# Side-chain swaps in a minibinder against bacterial acylphosphatase

The target was a bacterial acylphosphatase, a small enzyme that hydrolyzes acyl phosphates.

Target sequence: MQHVHLLVKGRVQGVGFRFSAQQKAKEFNITGWVRNRNDGSVEIEAEGQDEDMTSFIEAIKQGPSPYAKITDVDIDEASTLEGYKAFDIK

The starting design, a 90-residue helical minibinder: SEEERRERVKREKANTREVVREYRRKLARYLEENPDSEEHRRAVEKTLKHLDEYLEMAEKAKTSPEVFGALMFAKFAYKDFEDNVERLEQ

Predicted structure:
């Protein structure tokens, strides 16, 4: 069970990224949330099993939306779980 | 029939044009309500650029799924705008 924080940079707002991320999270049983940041990046909090998290992160890196162009993904693991119950778009 | 399919696609394009037109009116209202906000201006300009791209995609589409995809991305672009400006107003 992992808790990770992702900061996704690139052309990632206004391209359906948050919706696509939510669909991938549902596919891989990931809970957490996704939101836009004022600097144009997209921020994700994700919790799930290790294998599911690996699949989710790879899906995010590949660009879950066909119009997204990802230039960088900063990933940090947290030491504790928040206990998210669903994957929300904020 | 083929004629029915062509007429359906034409109606779907007209609907997409009307949805984008309504979004453009709402975007103009945000600028009128926030005349000195560079943040609102930048958010509006980014959104208009995305709406133009998606409308062009819809106009070039030859099938209902293609038109629907363009419409959905226009809606995603506008939703992103709403969420971004909501944070500015809090």
């Amino acid at each position: 069970m992992q808790h990770v924080h992702l900061l996704v940079k690139g052309r990632v707002q206004g391209v359906g990224f948050r919706f696509s991320a939510q669909q991938k999270a549902k596919e891989f049983n990931i809970t957490g949330w996704v939101r836009n940041r004022n600097d144009g990046s997209v921020e994700i909090e994700a919790e799930g099993q290790d294998e599911d998290m690996t699949s989710f992160i790879e899906a995010i890196k590949q660009g879950p939306s066909p119009y997204a162009k990802i230039t960088d993904v900063d990933i940090d693991e947290a030491s504790t779980l928040e206990g998210y119950k669903a994957f929300d778009i904020k | 029939s083929e004629e029915e399919r062509r007429e359906r696609v034409k109606r779907e394009k007209a609907n997409t044009r009307e949805v984008v037109r309504e979004y453009r009116r709402k975007l103009a209202r945000y600028l009128e309500e926030n005349p000195d906000s560079e943040e609102h201006r930048r958010a509006v300009e980014k959104t208009l650029k995305h709406l133009d791209e998606y409308l062009e995609m819809a106009e070039k589409a030859k099938t209902s799924p293609e038109v629907f995809g363009a419409l959905m991305f226009a809606k995603f672009a506008y939703k992103d705008f709403e969420d971004n400006v909501e944070r500015l107003e809090q």

The modelled site on the target consisted mostly of loop residues: Q13, G14, V15, G16, N38, S65, P66, Y67 and K90. Strands contributed R11 and N36, and a helix contributed R18 and F19. All structures and binding changes here were predicted by computation, not observed in experiments.

## Trial 1: R87D

This swap reversed a charge on binder helix 3. R87 had no contacts to assign, because the starting design could not be placed reliably on the target. With R87D applied, binding was predicted to stay about the same. The placement remained uncertain, and the starting sequence stayed as the working design.

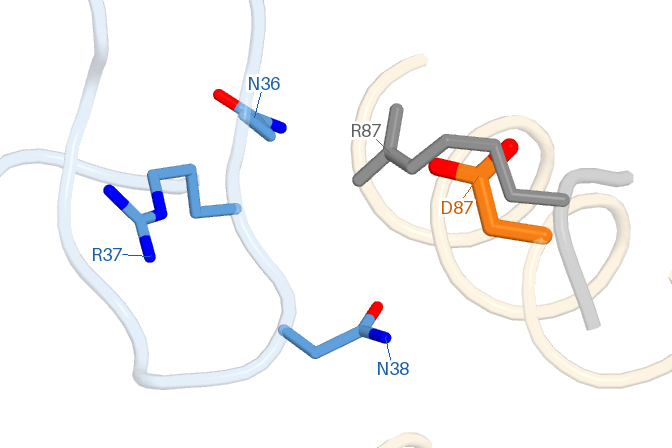
R87D near target N36, R37 and N38, with the old side chain in gray, the new one in orange and target residues in blue. Throughout, dashed lines are the polar contacts of just the one model drawn; the description keeps to bonds found in a majority of the models.

## Trial 2: M57I

M57, on binder helix 2 and likewise without known partners, became a branched isoleucine. Computed against the working design, M57I came out negative for binding and was dropped. Neither version had a trustworthy binding mode, so contacts could not explain the loss.

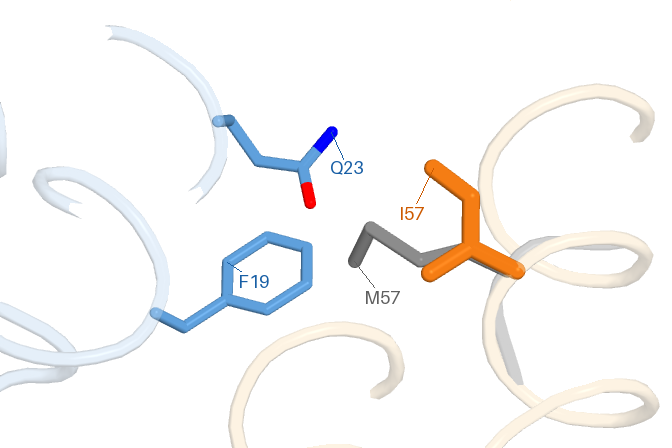
M57I with target F19 and Q23, the old binder superimposed on the new pose.

## Trial 3: M57W

The same methionine became a bulky tryptophan. With M57W, predicted binding suffered. There was still no dependable interface from which to read a cause, and methionine stayed.

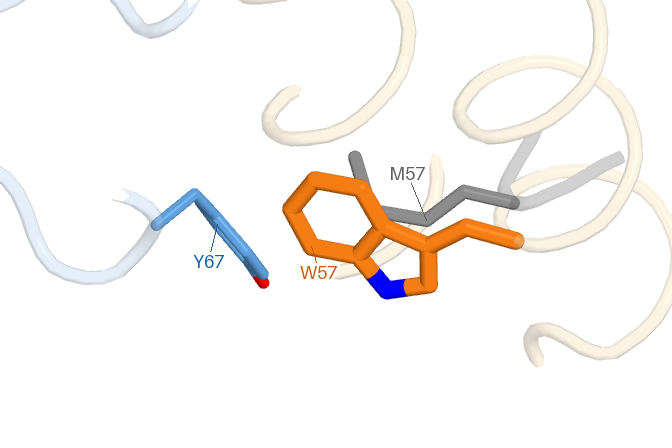
M57W beside target Y67.

## Trial 4: A43E

A43, also on binder helix 2 and without assignable contacts, became glutamate. For A43E, the computed verdict was strongly favorable, and the swap entered the working design.

The binder now took up a defined position, yet E43 made no lasting contact with the target. The benefit was probably indirect. Glutamate may have steadied the helix by pairing with nearby basic residues, such as the binder's K46.

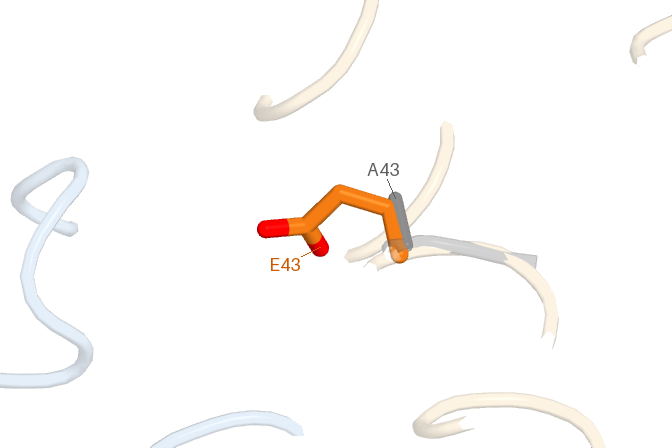
A43E, with no target residue close enough to draw.

## Trial 5: F73Y

F73, on binder helix 3, lay against target V15, G16, P66 and Y67. When F73Y added a hydroxyl to its ring, binding was expected to remain much as before. The tyrosine kept V15, G16 and Y67 but lost P66, suggesting that either ring could cover this patch. The working design kept phenylalanine.

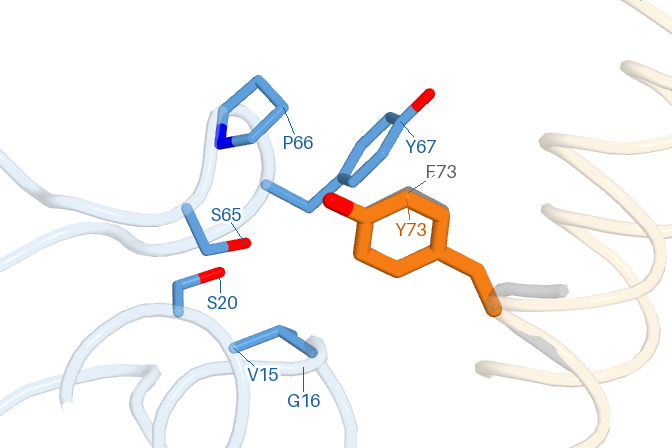
F73Y among target V15, G16, S20, S65, P66 and Y67.

## Trial 6: F73Y/R87Q

This trial paired the tyrosine swap with glutamine at binder position 87. F73 had covered target V15, G16, P66 and Y67, while R87 had rested on target N36 and hydrogen-bonded to its backbone and to N38. Compared with the working design, the pair computed as positive for binding, and both swaps were carried forward.

Y73 touched the same residues as F73, whereas Q87 only grazed N36 and N38. Since F73Y alone had been neutral, the gain seemed to require R87Q, by itself or together with the tyrosine. The contacts did not explain why giving up those hydrogen bonds helped.

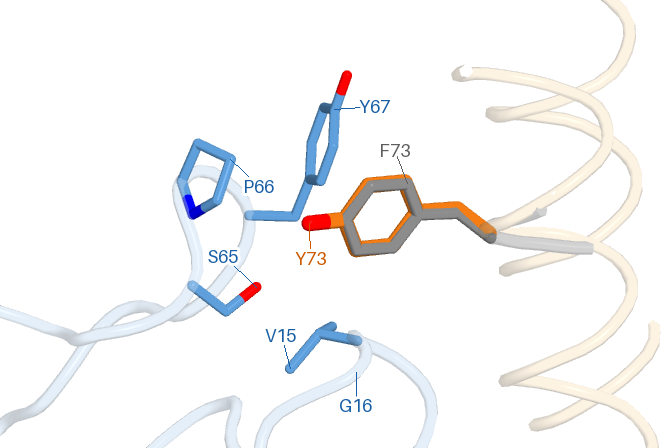
F73Y from the paired swap, with target V15, G16, S65, P66 and Y67.

## Trial 7: Y73R

Binder Y73, whose ring sat on target V15, G16, P66 and Y67, became arginine. Modelled binding suffered badly, and tyrosine was retained. The binder no longer had a reliable placement. A flexible, charged chain was probably a poor substitute for a flat ring on this largely nonpolar patch.

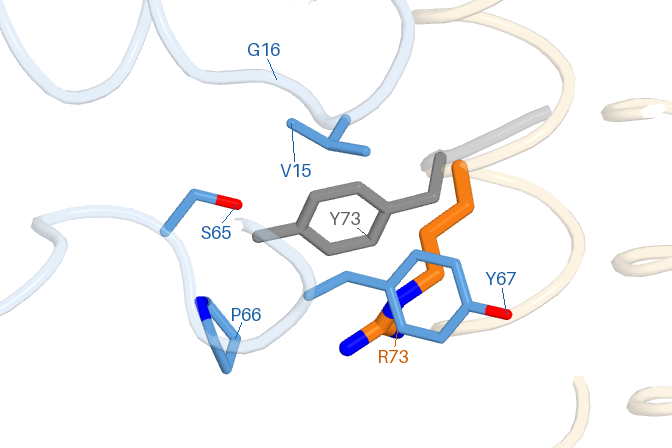
Y73R with target V15, G16, S65, P66 and Y67.

## Trial 8: M57I

Isoleucine was tried again at binder position 57, where methionine now leaned on target Y67. The predicted verdict on M57I was favorable, and it joined the working design.

I57 also leaned on Y67, so the gain may have come from a stiffer side chain fitting the same spot more snugly. This very swap had lost in trial 2, a reminder that a result from a poorly docked design need not carry over once the rest of the sequence changes.

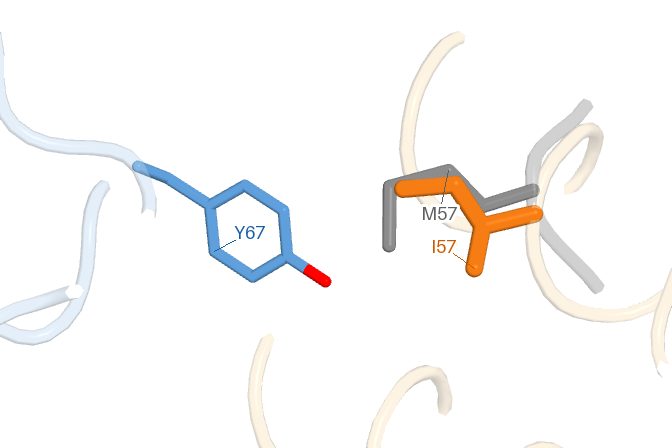
M57I next to target Y67.

## Trial 9: N84D

N84, on binder helix 3, hydrogen-bonded to target Q13 and N36. With N84D in place, binding was predicted to weaken sharply, and the swap was discarded. The model could no longer settle on a binding mode. Aspartate has nearly the shape of asparagine, but it is charged and its side chain cannot donate a hydrogen bond, which probably broke the pairing with the target's amides.

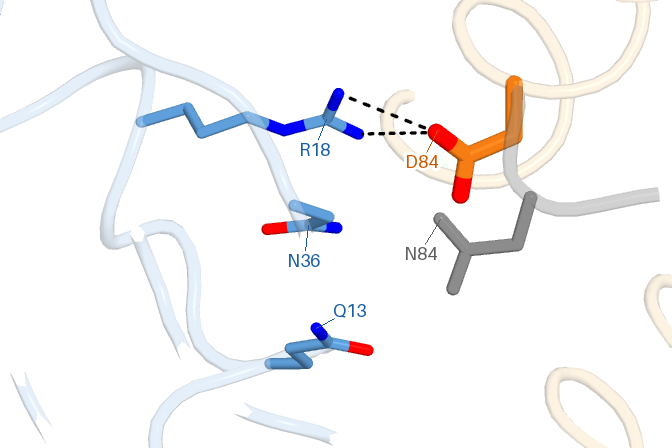
N84D with target Q13, R18 and N36.

## Trial 10: H50L

H50, on binder helix 2, touched target R11 and G14 and hydrogen-bonded to R11 and the backbone of Q13. Set against the working design, H50L computed as roughly flat for binding, so histidine stayed. Leucine kept only the G14 contact. The lost hydrogen bonds may have been worth little on balance, since polar groups must shed water to form them.

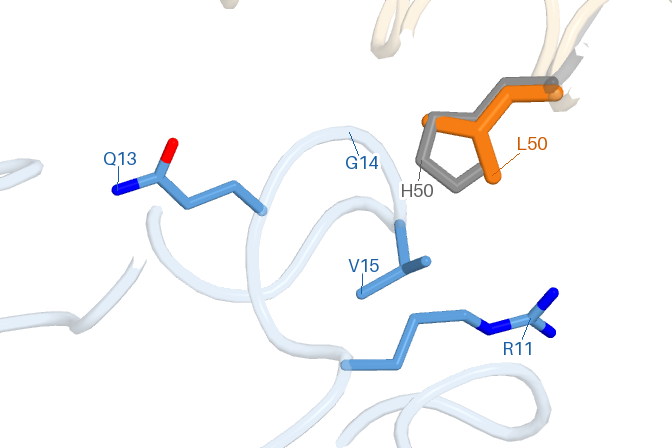
H50L with target R11, Q13, G14 and V15.

## Trial 11: M72I

M72, on binder helix 3, had no consistent target partner. On changing it to isoleucine, predicted binding was essentially unaffected. I72 found no partner either, presumably because this position faced away from the site despite adjoining binder Y73. The swap was not kept.

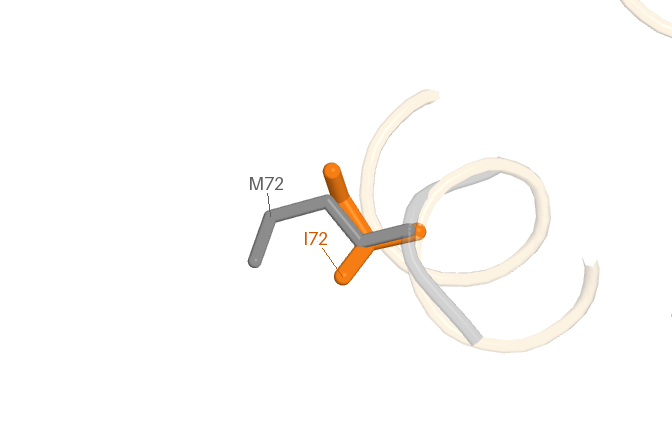
M72I, with no target residue within drawing range.

## Trial 12: A74V

Binder A74, which made no regular contact with the target, became the larger valine. The modelled verdict was neutral, and alanine remained. V74 also stayed off the target, but binder A77 lost its contact with target G14. The added bulk may have nudged helix 3 at little cost.

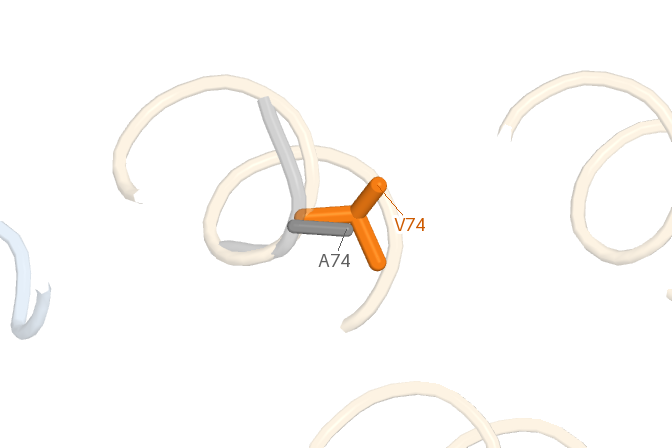
A74V, with no target residue near enough to show.

## Trial 13: Y23F

Y23 sat on binder helix 1 without any persistent target contact. When Y23F removed its hydroxyl, binding was expected to hold about level. F23 did not engage the target either, so the hydroxyl appeared dispensable. The working design was unchanged.

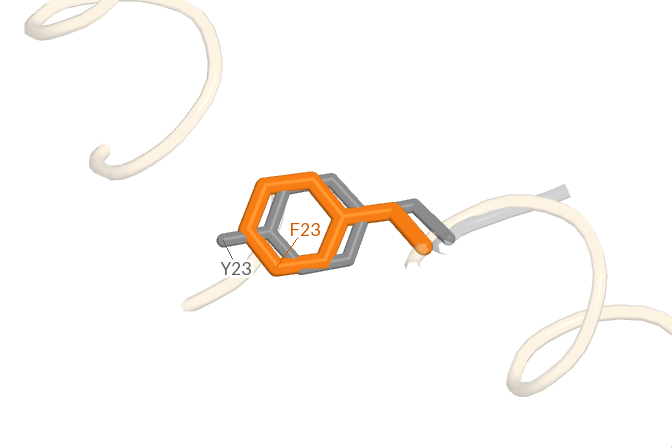
Y23F, with the target too distant to draw.

## Trial 14: D80E

D80, on binder helix 3, nestled against target G14, hydrogen-bonded to its backbone and to N36, and formed a salt bridge with target R18. Computed against the working design, D80E was strongly negative for binding and was rejected.

E80 kept the salt bridge and the backbone hydrogen bond, but it lay against R18 instead of G14 and lost the bond to N36. With the charge unchanged, the likely problem was length: an extra methylene kept the carboxylate from meeting all its partners at once.

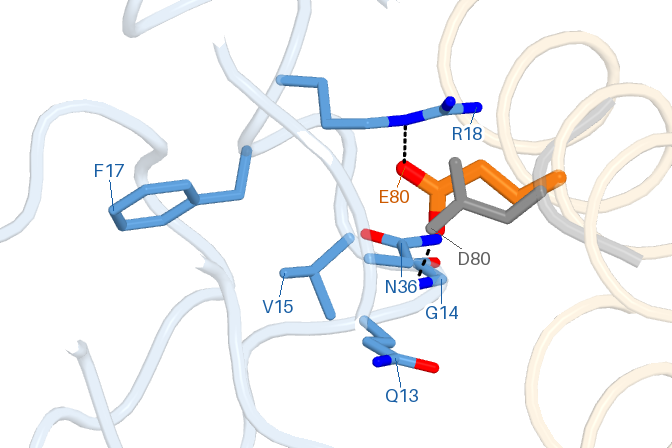
D80E among target Q13, G14, V15, F17, R18 and N36.

## Trial 15: E18R

The binder's E18, on helix 1 and with no stable target contact, became arginine. Predicted binding was largely unaffected, and glutamate stayed. The arginine gained no partner on the target, so the reversed charge was probably too remote to matter.

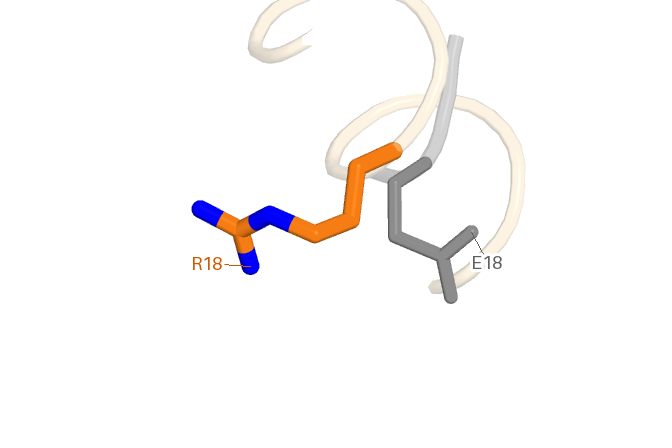
E18R on the binder, with no target residue nearby to draw.

## Trial 16: T63S

T63, in a binder loop outside the interface, became serine. For T63S, the computed verdict was neutral, and it was not adopted. S63 also lay clear of the target, which likely explained why losing a methyl group made little difference.

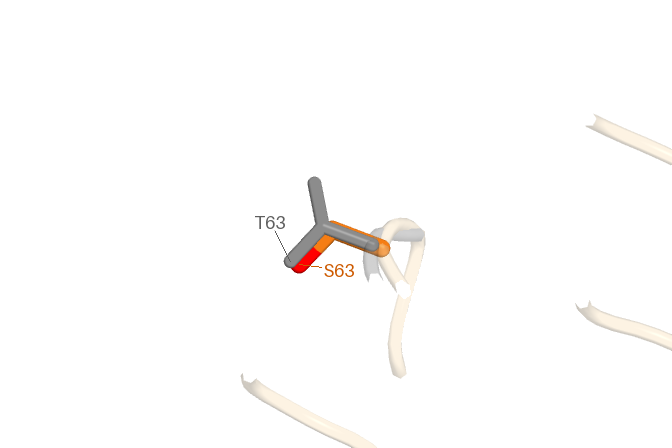
T63S, with no target residue close enough to appear.

## The final design and what the target wants

The best design was the one from trial 8, carrying A43E/M57I/F73Y/R87Q. It was predicted to bind far better than the start, with a confidently modelled interface.

Final sequence: SEEERRERVKREKANTREVVREYRRKLARYLEENPDSEEHRREVEKTLKHLDEYLEIAEKAKTSPEVFGALMYAKFAYKDFEDNVEQLEQ

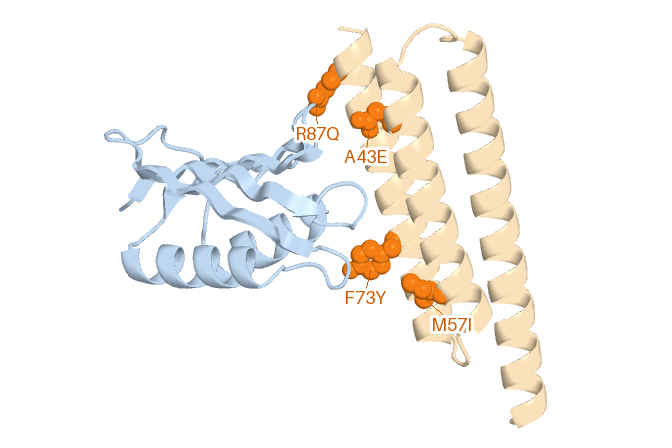
The final complex, with the target in pale blue, the binder in pale orange and side chains that differ from the start as orange spheres.

The predictions favored an interface built from binder helices 2 and 3. Its nonpolar part called for an aromatic ring at 73 over target V15, G16, P66 and Y67, with isoleucine preferred to methionine at 57 once the binder was docked. Binder Y54 also met target Y67 and hydrogen-bonded to the G14 backbone, F76 covered target G16 and F19, and A77 touched target G14, though none of these was varied.

The polar part favored a short aspartate at binder position 80, linking target G14, R18 and N36, and a neutral asparagine at 84 for target Q13 and N36. Around them were untested pairings of binder K46, E53 and D83 with target Q13, R11 and R18, respectively. Binder position 50 tolerated leucine as well as histidine.

Beyond that core, the predictions favored glutamate at 43 and, alongside Y73, glutamine at 87, while the other swaps away from the interface changed little. The changes to avoid, by these predictions, were arginine at 73, a negative charge at 84 and a longer acid at 80.